# Mutating a helical minibinder against an SbtR-like C-terminal domain

Target sequence: MKDRGVRDVADAGDLRGLDDVAVGAAGARATAQQGDAWTALVDYLEETMRLQATNRGLRALMCPAGSDYSSVQACRAVVDPCLEQVVELAHRQGTLRPDITARDITYLQVALVGIMDATADAPDAYRRHLALFLDGARLHPAATPAS

Starting binder sequence: GRIKSLIEEAKELIEELRELAENDENIQDIADGLEEFVEKEEEEFAEEDVDEDSPEAISASIGLAFAIRVLRTFIRKAKAAQQ

In silico complex, binder last:
């Protein structure tokens, strides 16, 4: 069998997952601008992690250190500015701990993928760590108003 | 070649999107990000003897096709919003 030199990633199925991530990030930015950046961040993270949990090829492509695919770079060109603004708006709305950056959110996603990879027999295990992070990262506006 | 045709199409769609959504900062940011991506690919494949069958060219073609799909999606949304 000669399949060396062929990229064996599931390109077609994985690229549709990238579409969903990019469109989702743009939607999250729009929701955050309407005044609920916390919900936008949570919904984005839950959906993008769910997509990666159910699509091993997408998970491999979204790895920040290993991707050489131009399609991942194009997806990040849309996603990164959206995520940065969602985080900034969450700070301004007083709902996200001010020391948490968009980079921390990216590292969280990398860590959750690591849990997915290590716990194939418990496919929802990553959800507990996502919930713990979000619980620790959340500020309530009534408790710490930024106005 | 194929890469340069995809780059030209992406650039035209970016210009169309910017015109349709002149006052939408979110759309302009998306256009900026995709334009930066397209310009990086254009710079990478600026030489005349591009091997269209190389892994690099194939990867770029997929990325440019993806960018074009995303641009067409946002153009469609922008046209619907002008209703």
């Amino acid at each position: 069998m000669k399949d060396r030199g062929v990229r064996d990633v599931a390109d077609a199925g994985d690229l549709r997952g990238l579409d969903d991530v990019a469109v989702g990030a743009a939607g999250a930015r729009a929701t955050a601008q309407q005044g609920d950046a916390w919900t936008a961040l949570v919904d984005y993270l839950e959906e993008t992690m769910r997509l990666q949990a159910t699509n091993r090829g997408l998970r491999a492509l979204m790895c920040p250190a290993g991707s050489d695919y131009s399609s991942v770079q194009a997806c990040r060109a849309v996603v990164d500015p959206c995520l940065e603004q969602v985080v900034e708006l969450a700070h301004r709305q007083g709902t996200l701990r001010p020391d948490i950056t968009a980079r921390d959110i990216t590292y969280l996603q990398v860590a959750l993928v690591g849990i997915m990879d290590a716990t194939a027999d418990a496919p929802d295990a990553y959800r507990r760590h996502l919930a713990l992070f979000l619980d620790g990262a959340r500020l309530h506006p009534a408790a710490t108003p930024a106005s | 070649g194929r890469i340069k045709s995809l780059i030209e199409e992406a650039k035209e769609l970016i210009e169309e999107l910017r015109e349709l959504a002149e006052n939408d900062e979110n759309i302009q940011d998306i256009a900026d990000g995709l334009e930066e991506f397209v310009e990086k690919e254009e710079e990478e494949f600026a030489e005349e003897d591009v091997d269209e069958d190389s892994p690099e060219a194939i990867s770029a073609s997929i990325g440019l096709a993806f960018a074009i799909r995303v641009l067409r999606t946002f153009i469609r949304k922008a046209k619907a919003a002008q209703q």

The target was the SbtR-like C-terminal domain-containing protein, a transcriptional regulator from Actinomycetes. Its site was mostly helical, with one stretch running from Leu15 to Arg29 and another from Asp68 to Gln85. The 83-residue binder faced it with helices 2 and 3.

All structures and effects came from prediction, and nothing was measured in a lab. Each design was built on and compared with the reference, the best design up to that point. Mutations always refer to the binder.

## L34N/F37Y/S59L/F66M

Binder Leu34 lay against target Val78, Phe37 against target Ser70, Gln73 and Ala74, and Phe66 against target Leu18, Asp19, Ala74 and Cys75. Binder Ser59 hydrogen-bonded to the target's Ser70 backbone. Predicted binding was far weaker, with no reliable pose. Burying a polar asparagine or losing the serine hydroxyl could each have contributed.

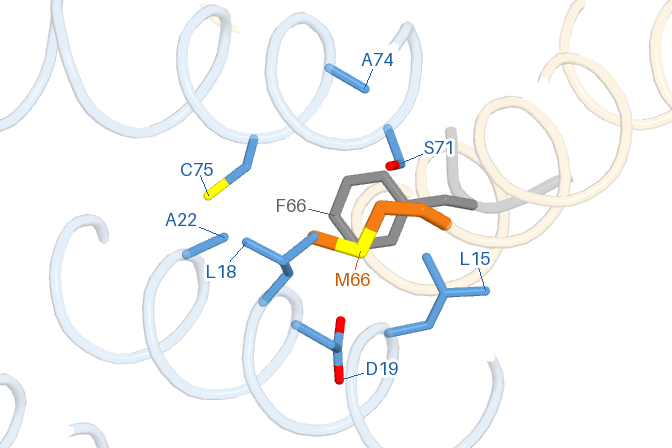
F66M near target Leu18, Asp19, Ala74 and Cys75, with the old side chain gray, the new one orange and target residues blue. Here and below, any dashes link polar atoms that lie close in one sampled model; the text counts only contacts that most of the models share.

## G63W/V70W

In helix 3, Gly63 grazed target Ser70, Ser71 and Ala74, while Val70 grazed target Asp19 and Val78. The design was predicted to bind much more weakly and could not be placed with confidence. There was probably too little room between the helices for two tryptophans.

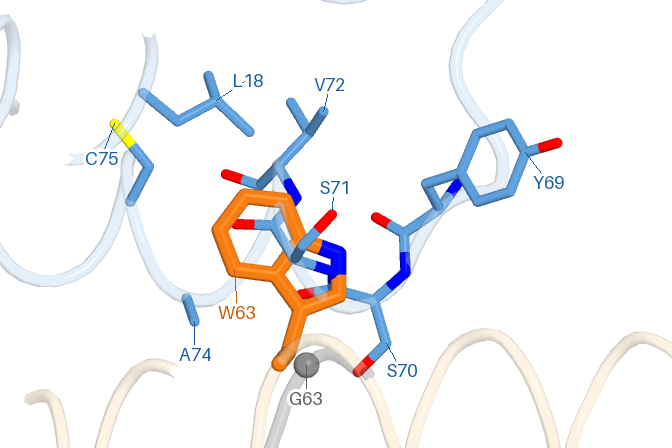
G63W laid onto the reference pose, near target Ser70, Ser71 and Ala74.

## N26E/I62L

Binder Asn26 rested against target Arg29 and hydrogen-bonded to its backbone and to target Gln33. Binder Ile62 contacted target Leu15. Predicted binding became far weaker. Both new residues only brushed the target, and Glu26 formed no salt bridge with target Arg29, so hydrogen bonds and packing appeared to be lost without replacement.

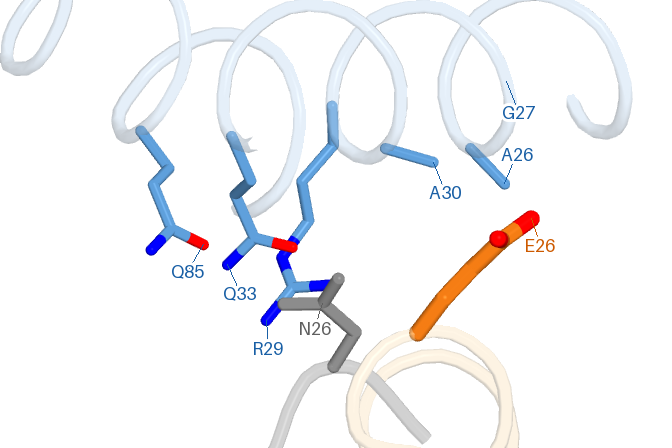
N26E beside target Arg29, Ala30 and Gln33.

## N26F/G33S

These mutations replaced Asn26, with its hydrogen bonds to target Arg29 and Gln33, and Gly33, which skimmed target Ala77. The design was predicted to bind more weakly. Phe26 lay against target Arg29 and Cys82, and Ser33 hydrogen-bonded to the target's Ala77 backbone. The pose shifted, adding packing at target Pro81 and Val78 but breaking binder Asp29's salt bridge to target Arg29. The added bulk may have forced that shift.

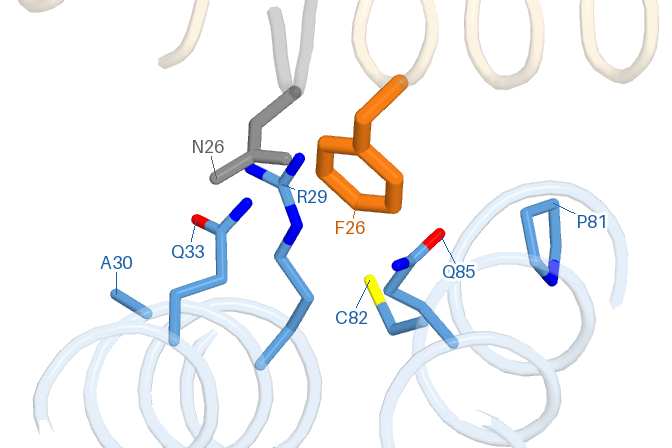
N26F among target Arg29, Pro81 and Cys82.

## N26L/D29E

Binder Asn26 and Asp29 both engaged target Arg29, the first through packing and a backbone hydrogen bond, the second through a salt bridge. Predicted binding was stronger, and this design became the reference. Leu26 settled against target Arg29, Pro81 and Cys82, while Glu29 only grazed Pro81. Leucine's fit to this largely nonpolar patch plausibly outweighed the lost polar bonds, though neither mutation was tested alone.

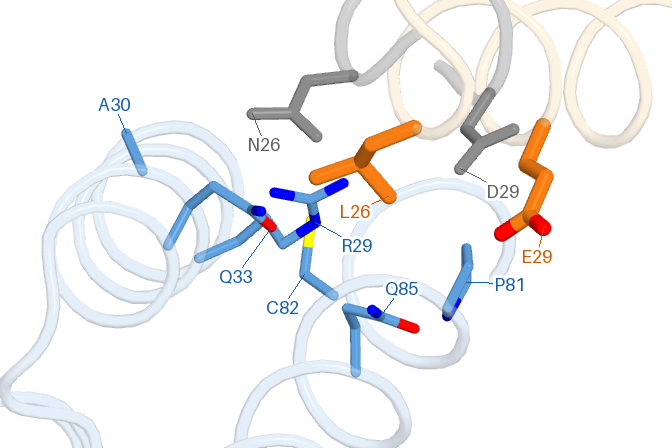
N26L/D29E near target Arg29, Pro81 and Cys82.

## T73I/F74L

In helix 3, Thr73 lightly touched target Val23, and Phe74 covered target Ala26 and Val78. The pair was predicted to bind far more weakly. Ile73 made firmer contact with Val23, but Leu74 had no lasting hold on the target. In this setting, the new contact apparently did not make up for the missing ring.

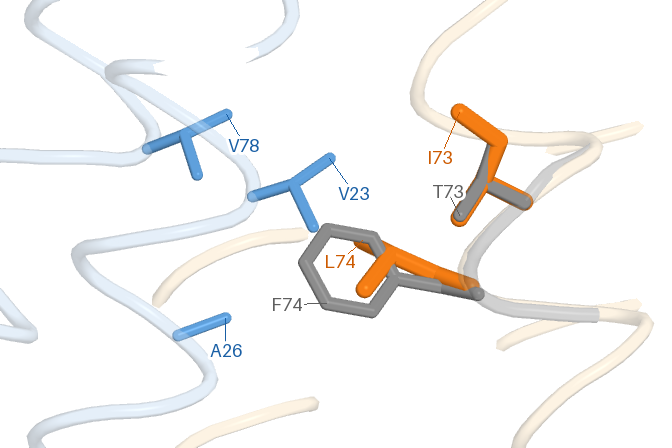
T73I/F74L facing target Val23, Ala26 and Val78.

## I62G/F74L

Binder Ile62 sat against target Leu15, and Phe74 against target Ala26 and Val78. Shortening both left predicted binding much weaker. Gly62 merely skimmed target Ser71 and Leu74 lost contact, suggesting a cost from giving up two hydrophobic contacts with nothing in return.

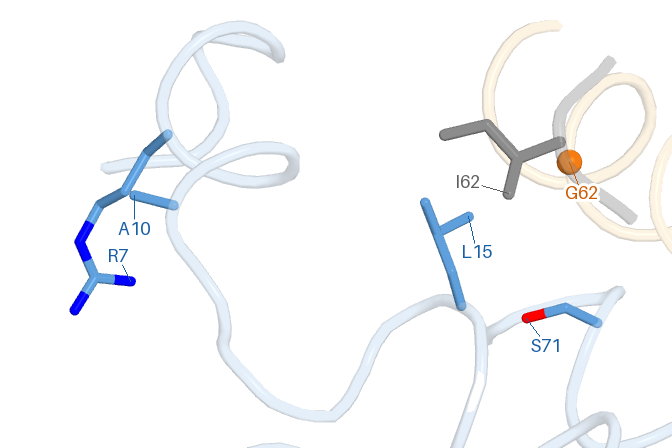
I62G near target Leu15 and Ser71.

## P55Y/A60N/G63T/F66T

Along helix 3, Pro55 had no persistent target contact, Ala60 and Gly63 brushed the region around target Ser70, and Phe66 lay between target Leu18 and Cys75. Predicted binding was far weaker, and the pose was uncertain. Threonine would fill little of the phenylalanine's space, and the larger residues at 60 and 63 may have crowded the target.

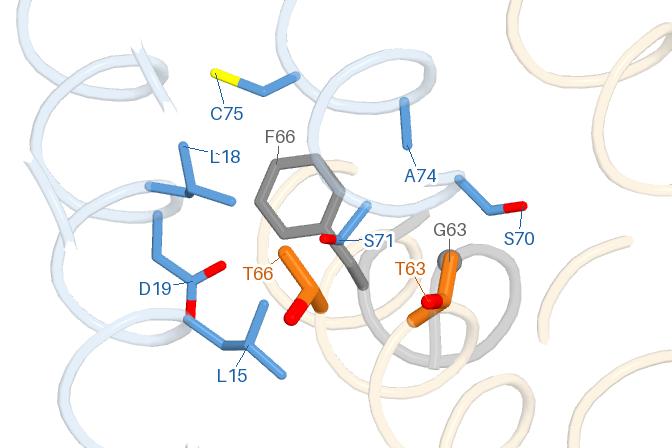
G63T/F66T near target Leu18, Ser70, Ala74 and Cys75.

## G33S/R69A

Binder Gly33 lay just within reach of target Ala77, and Arg69 formed a salt bridge with target Asp19. This design was predicted to bind much more weakly. Ser33 pressed against Ala77, while Ala69 no longer reached the target. The missing charge pair was a likely cause, although serine may also have fitted poorly.

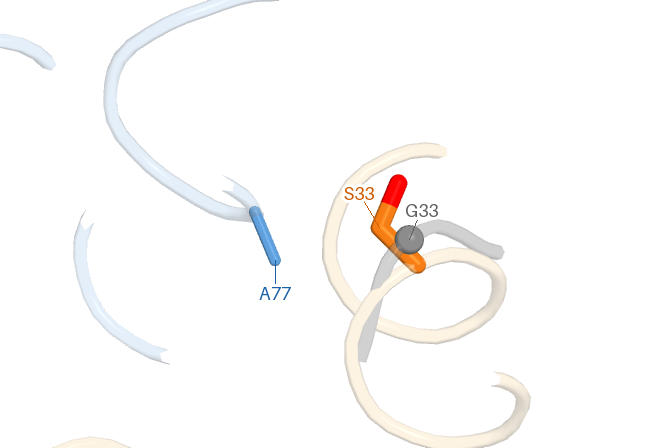
G33S beside target Ala77.

## L34W/K40N

In helix 2, Leu34 rested on target Ala74 and Val78, and Lys40 grazed target Gln73. Predicted binding fell sharply, and no dependable pose emerged. Tryptophan was probably too large for the space that leucine filled.

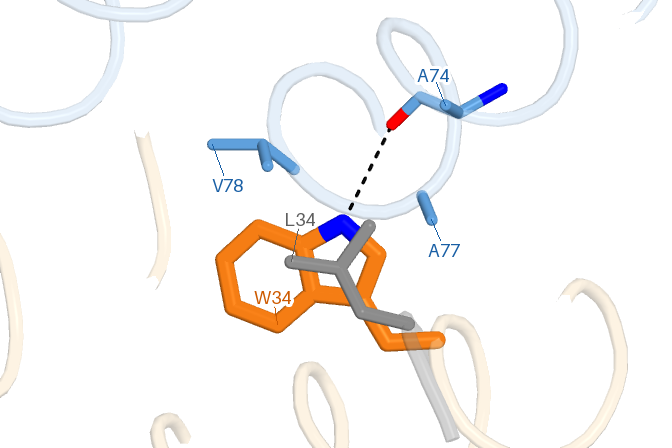
L34W facing target Ala74, Ala77 and Val78.

## N23D/I62G/T73I/F74L

Asn23, in a binder loop, made no regular target contact. Binder Ile62 met target Leu15, Thr73 grazed target Val23, and Phe74 covered target Ala26 and Val78. The combination was predicted to bind more tightly, and all four mutations passed into the reference.

Ile73 lay against target Val23, Gly62 and Leu74 made only slight contacts, and Asp23 made no lasting one. Elsewhere, binder Asp24 gained a salt bridge to target Arg29, and Leu26 reached target Gln85. Three of these mutations had fared badly in pairs, so their effect seemed to depend on context. A small reseating of the binder might explain this, but no single mutation could be credited.

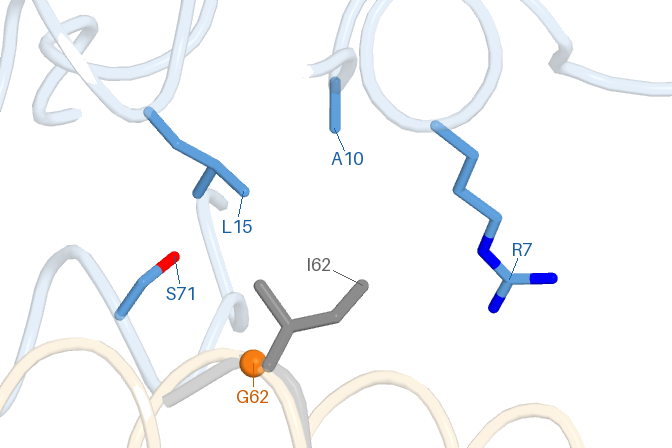
I62G with target Ala10, Leu15 and Ser71.

## F37Y/R69F

Binder Phe37 covered target Ser70, Gln73 and Ala74, and Arg69 paired with target Asp19. Predicted binding was much weaker, without a trustworthy pose. Phenylalanine could not replace arginine's charge, and tyrosine's hydroxyl may have lacked room.

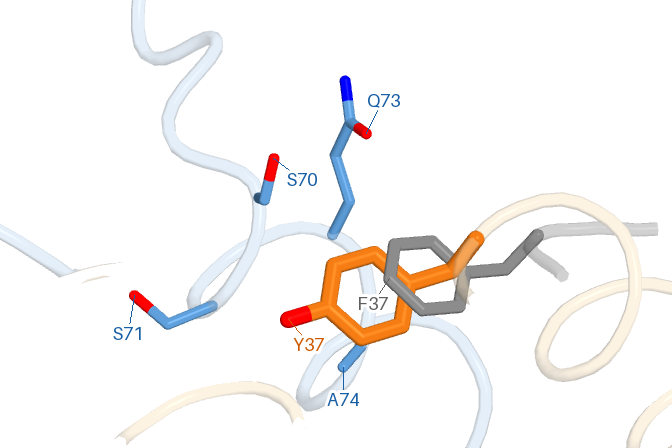
F37Y near target Ser70, Gln73 and Ala74.

## E29Q/L34I

Binder Glu29 now touched target Pro81 and sat near the like-charged target Glu84. Leu34 contacted target Ala74, Ala77 and Val78. The design was predicted to bind far more weakly, with its placement unresolved. Removing a charge repulsion should have helped, so isoleucine, which branches closer to the backbone than leucine, was the likelier problem.

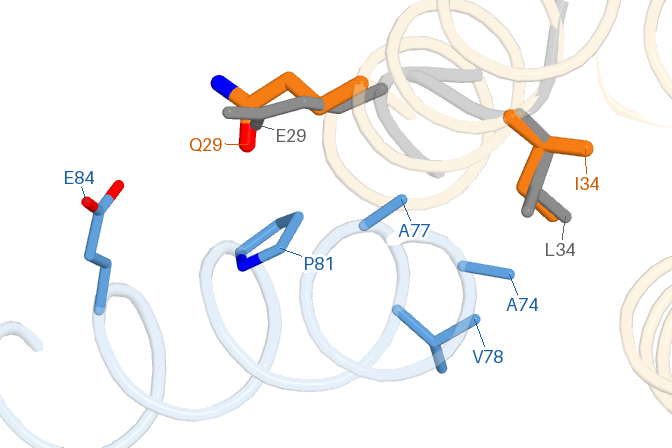
E29Q/L34I near target Ala77, Val78, Pro81 and Glu84.

## L34T/A60L

Leu34 filled the space beside target Ala74, Ala77 and Val78, while binder Ala60 skimmed target Ser70. Much weaker binding was predicted, and the binder found no convincing position. Threonine may have been too short and polar for that patch, and Leu60 too bulky.

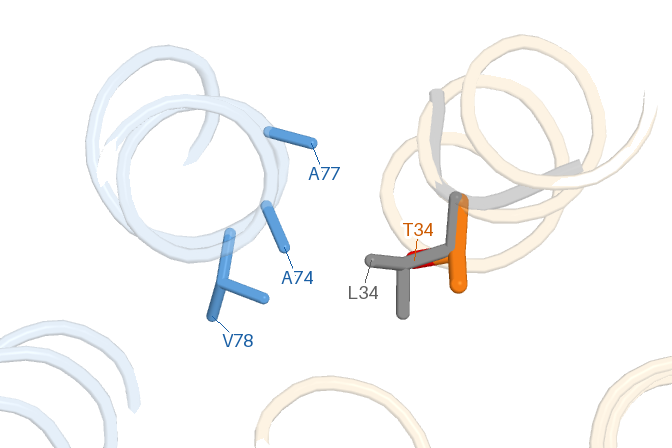
L34T laid onto the reference pose, facing target Ala74, Ala77 and Val78.

## A46P/D53E/S54T/K79R

Ala46, Asp53 and Ser54 lay in a binder loop and Lys79 in helix 3, none in sustained contact with the target. Predicted binding was stronger, and the reference took on all four mutations. The new residues also stayed clear of the target. Binder Glu29 lost both its contact with target Pro81 and its closeness to target Glu84. Less repulsion or a stiffer loop may have helped, but the contacts did not establish a cause.

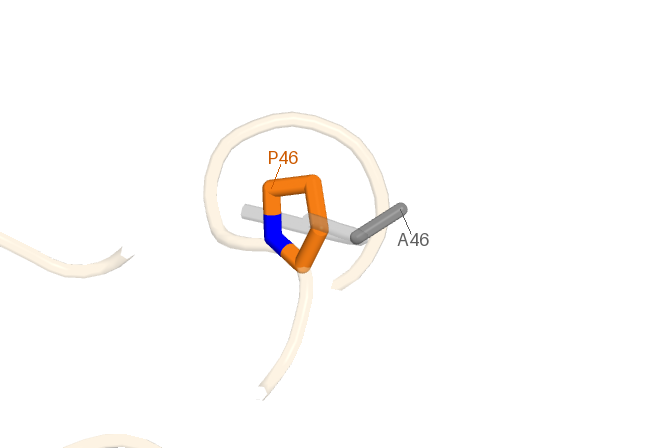
A46P, with no target residue close enough to be drawn.

## D24S/K40R/F66L/R69L

Binder Asp24 and Arg69 formed salt bridges with target Arg29 and Asp19, respectively. Lys40 brushed target Gln73, and Phe66 spanned target Leu18, Asp19, Ala22, Ala74 and Cys75. The design was predicted to bind far more weakly and had no well-defined pose. Removing both charge pairs while shrinking a central side chain probably cost too much.

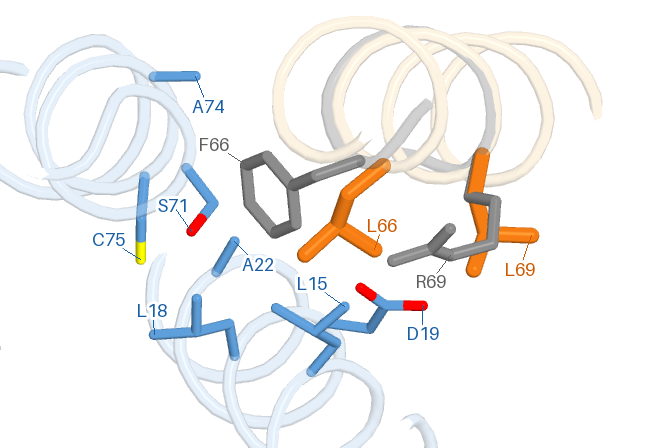
F66L/R69L laid onto the reference pose, near target Leu18, Asp19, Ala22 and Cys75.

## R18K/G33S/K40A/Q82N

Binder Arg18 and Gln82 lay outside the interface, while Gly33 and Lys40 grazed target Ala77 and Gln73, respectively. Predicted binding was far weaker. Ser33 hydrogen-bonded to the target's Ala77 backbone, and Ala40 lost contact. Binder Leu34 also lost its packing with target Ala74, as did Phe66 with target Ala22. Even a small side chain at 33 may have wedged the helices apart.

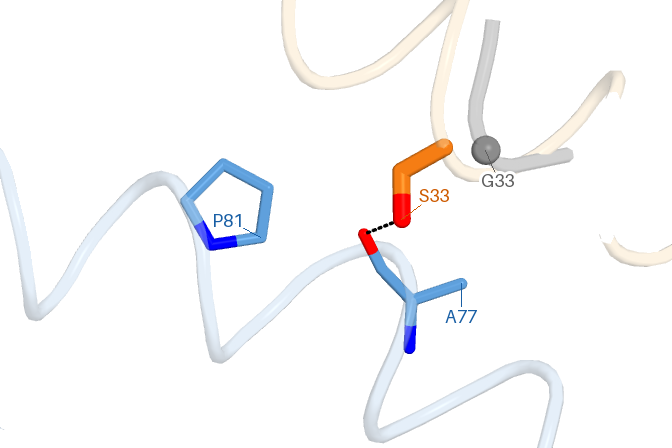
G33S near target Ala77 and Pro81.

## F66M/V70Q

Binder Phe66 bridged the target helices carrying Leu18 and Cys75, and Val70 rested on target Ala22 and Val78. Predicted binding was essentially unchanged, so the reference was kept. Met66 retained target Leu18, Ala74 and Cys75 and added Ser71, but gave up Asp19 and Ala22. Gln70 preserved valine's contacts and hydrogen-bonded to target Asp19, perhaps offsetting those losses.

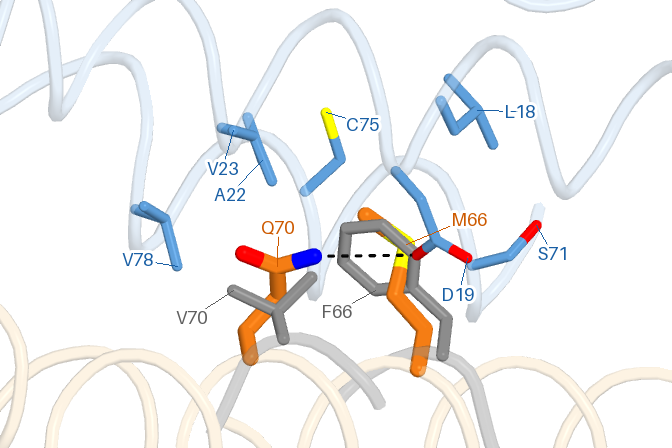
F66M/V70Q among target Leu18, Asp19, Ala22, Cys75 and Val78.

## L26H/G33T/S59Q/R69L

Binder Leu26 nestled against target Arg29, Pro81, Cys82 and Gln85, and Gly33 skimmed target Ala77. Ser59 bonded to the target's Ser70 backbone, and Arg69 to target Asp19. This design was predicted to bind much more weakly, and its pose could not be settled. Lost polar bonds, crowding at 33 and a less hydrophobic residue at 26 were all plausible causes.

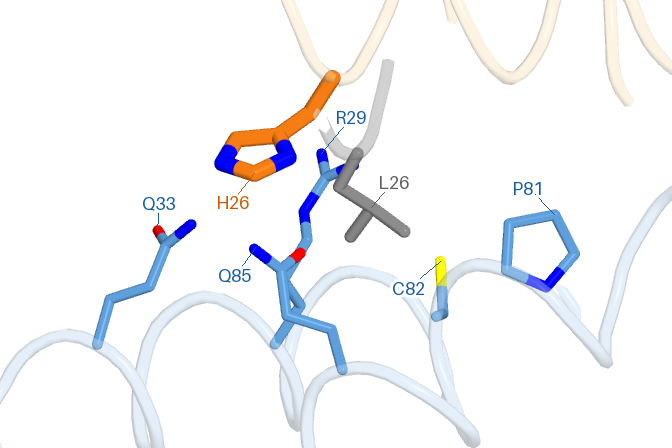
L26H near target Arg29, Pro81, Cys82 and Gln85.

## The final design and what the target wants

The best design carried N23D/N26L/D29E/A46P/D53E/S54T/I62G/T73I/F74L/K79R. It was predicted to bind far more tightly than the starting binder, with a confidently modelled interface.

Final binder sequence: GRIKSLIEEAKELIEELRELAEDDELIQEIADGLEEFVEKEEEEFPEEDVDEETPEAISASGGLAFAIRVLRILIRKARAAQQ

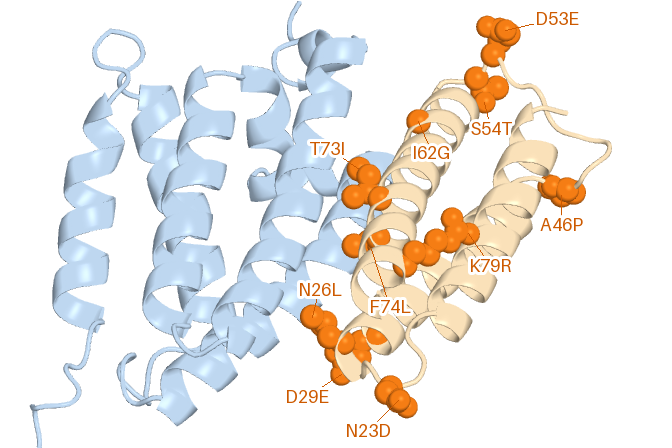
The final complex, with the target pale blue, the binder pale orange and side chains that differ from the start as orange spheres.

The predictions favored a closely fitted hydrophobic core. On binder helix 2, that meant Leu26 against target Pro81 and Cys82, Ile30 and Leu34 around target Val78, and Phe37 over target Ser70, Gln73 and Ala74. On helix 3, Phe66 bridged the two target helices, Val70 met target Ala22 and Val78, and Ile73 met target Val23. Methionine at 66 was tolerated when paired with glutamine at 70.

Around that core, the predictions favored an acidic binder residue at 24 for target Arg29 and arginine at 69 for target Asp19. Binder Glu41 and Ser59 supplied hydrogen bonds to target Ser70.

Predicted binding was weaker in every design that replaced binder Leu34, Ser59 or Arg69, put tyrosine at 37, or enlarged Gly33, Ala60 or Gly63, so these changes look best avoided. Extra hydrogen bonds at 33 did not compensate, and trimming 62 and 74 was favored only alongside both N23D and T73I. Because mutations always came in groups, these preferences for individual positions remain inferences.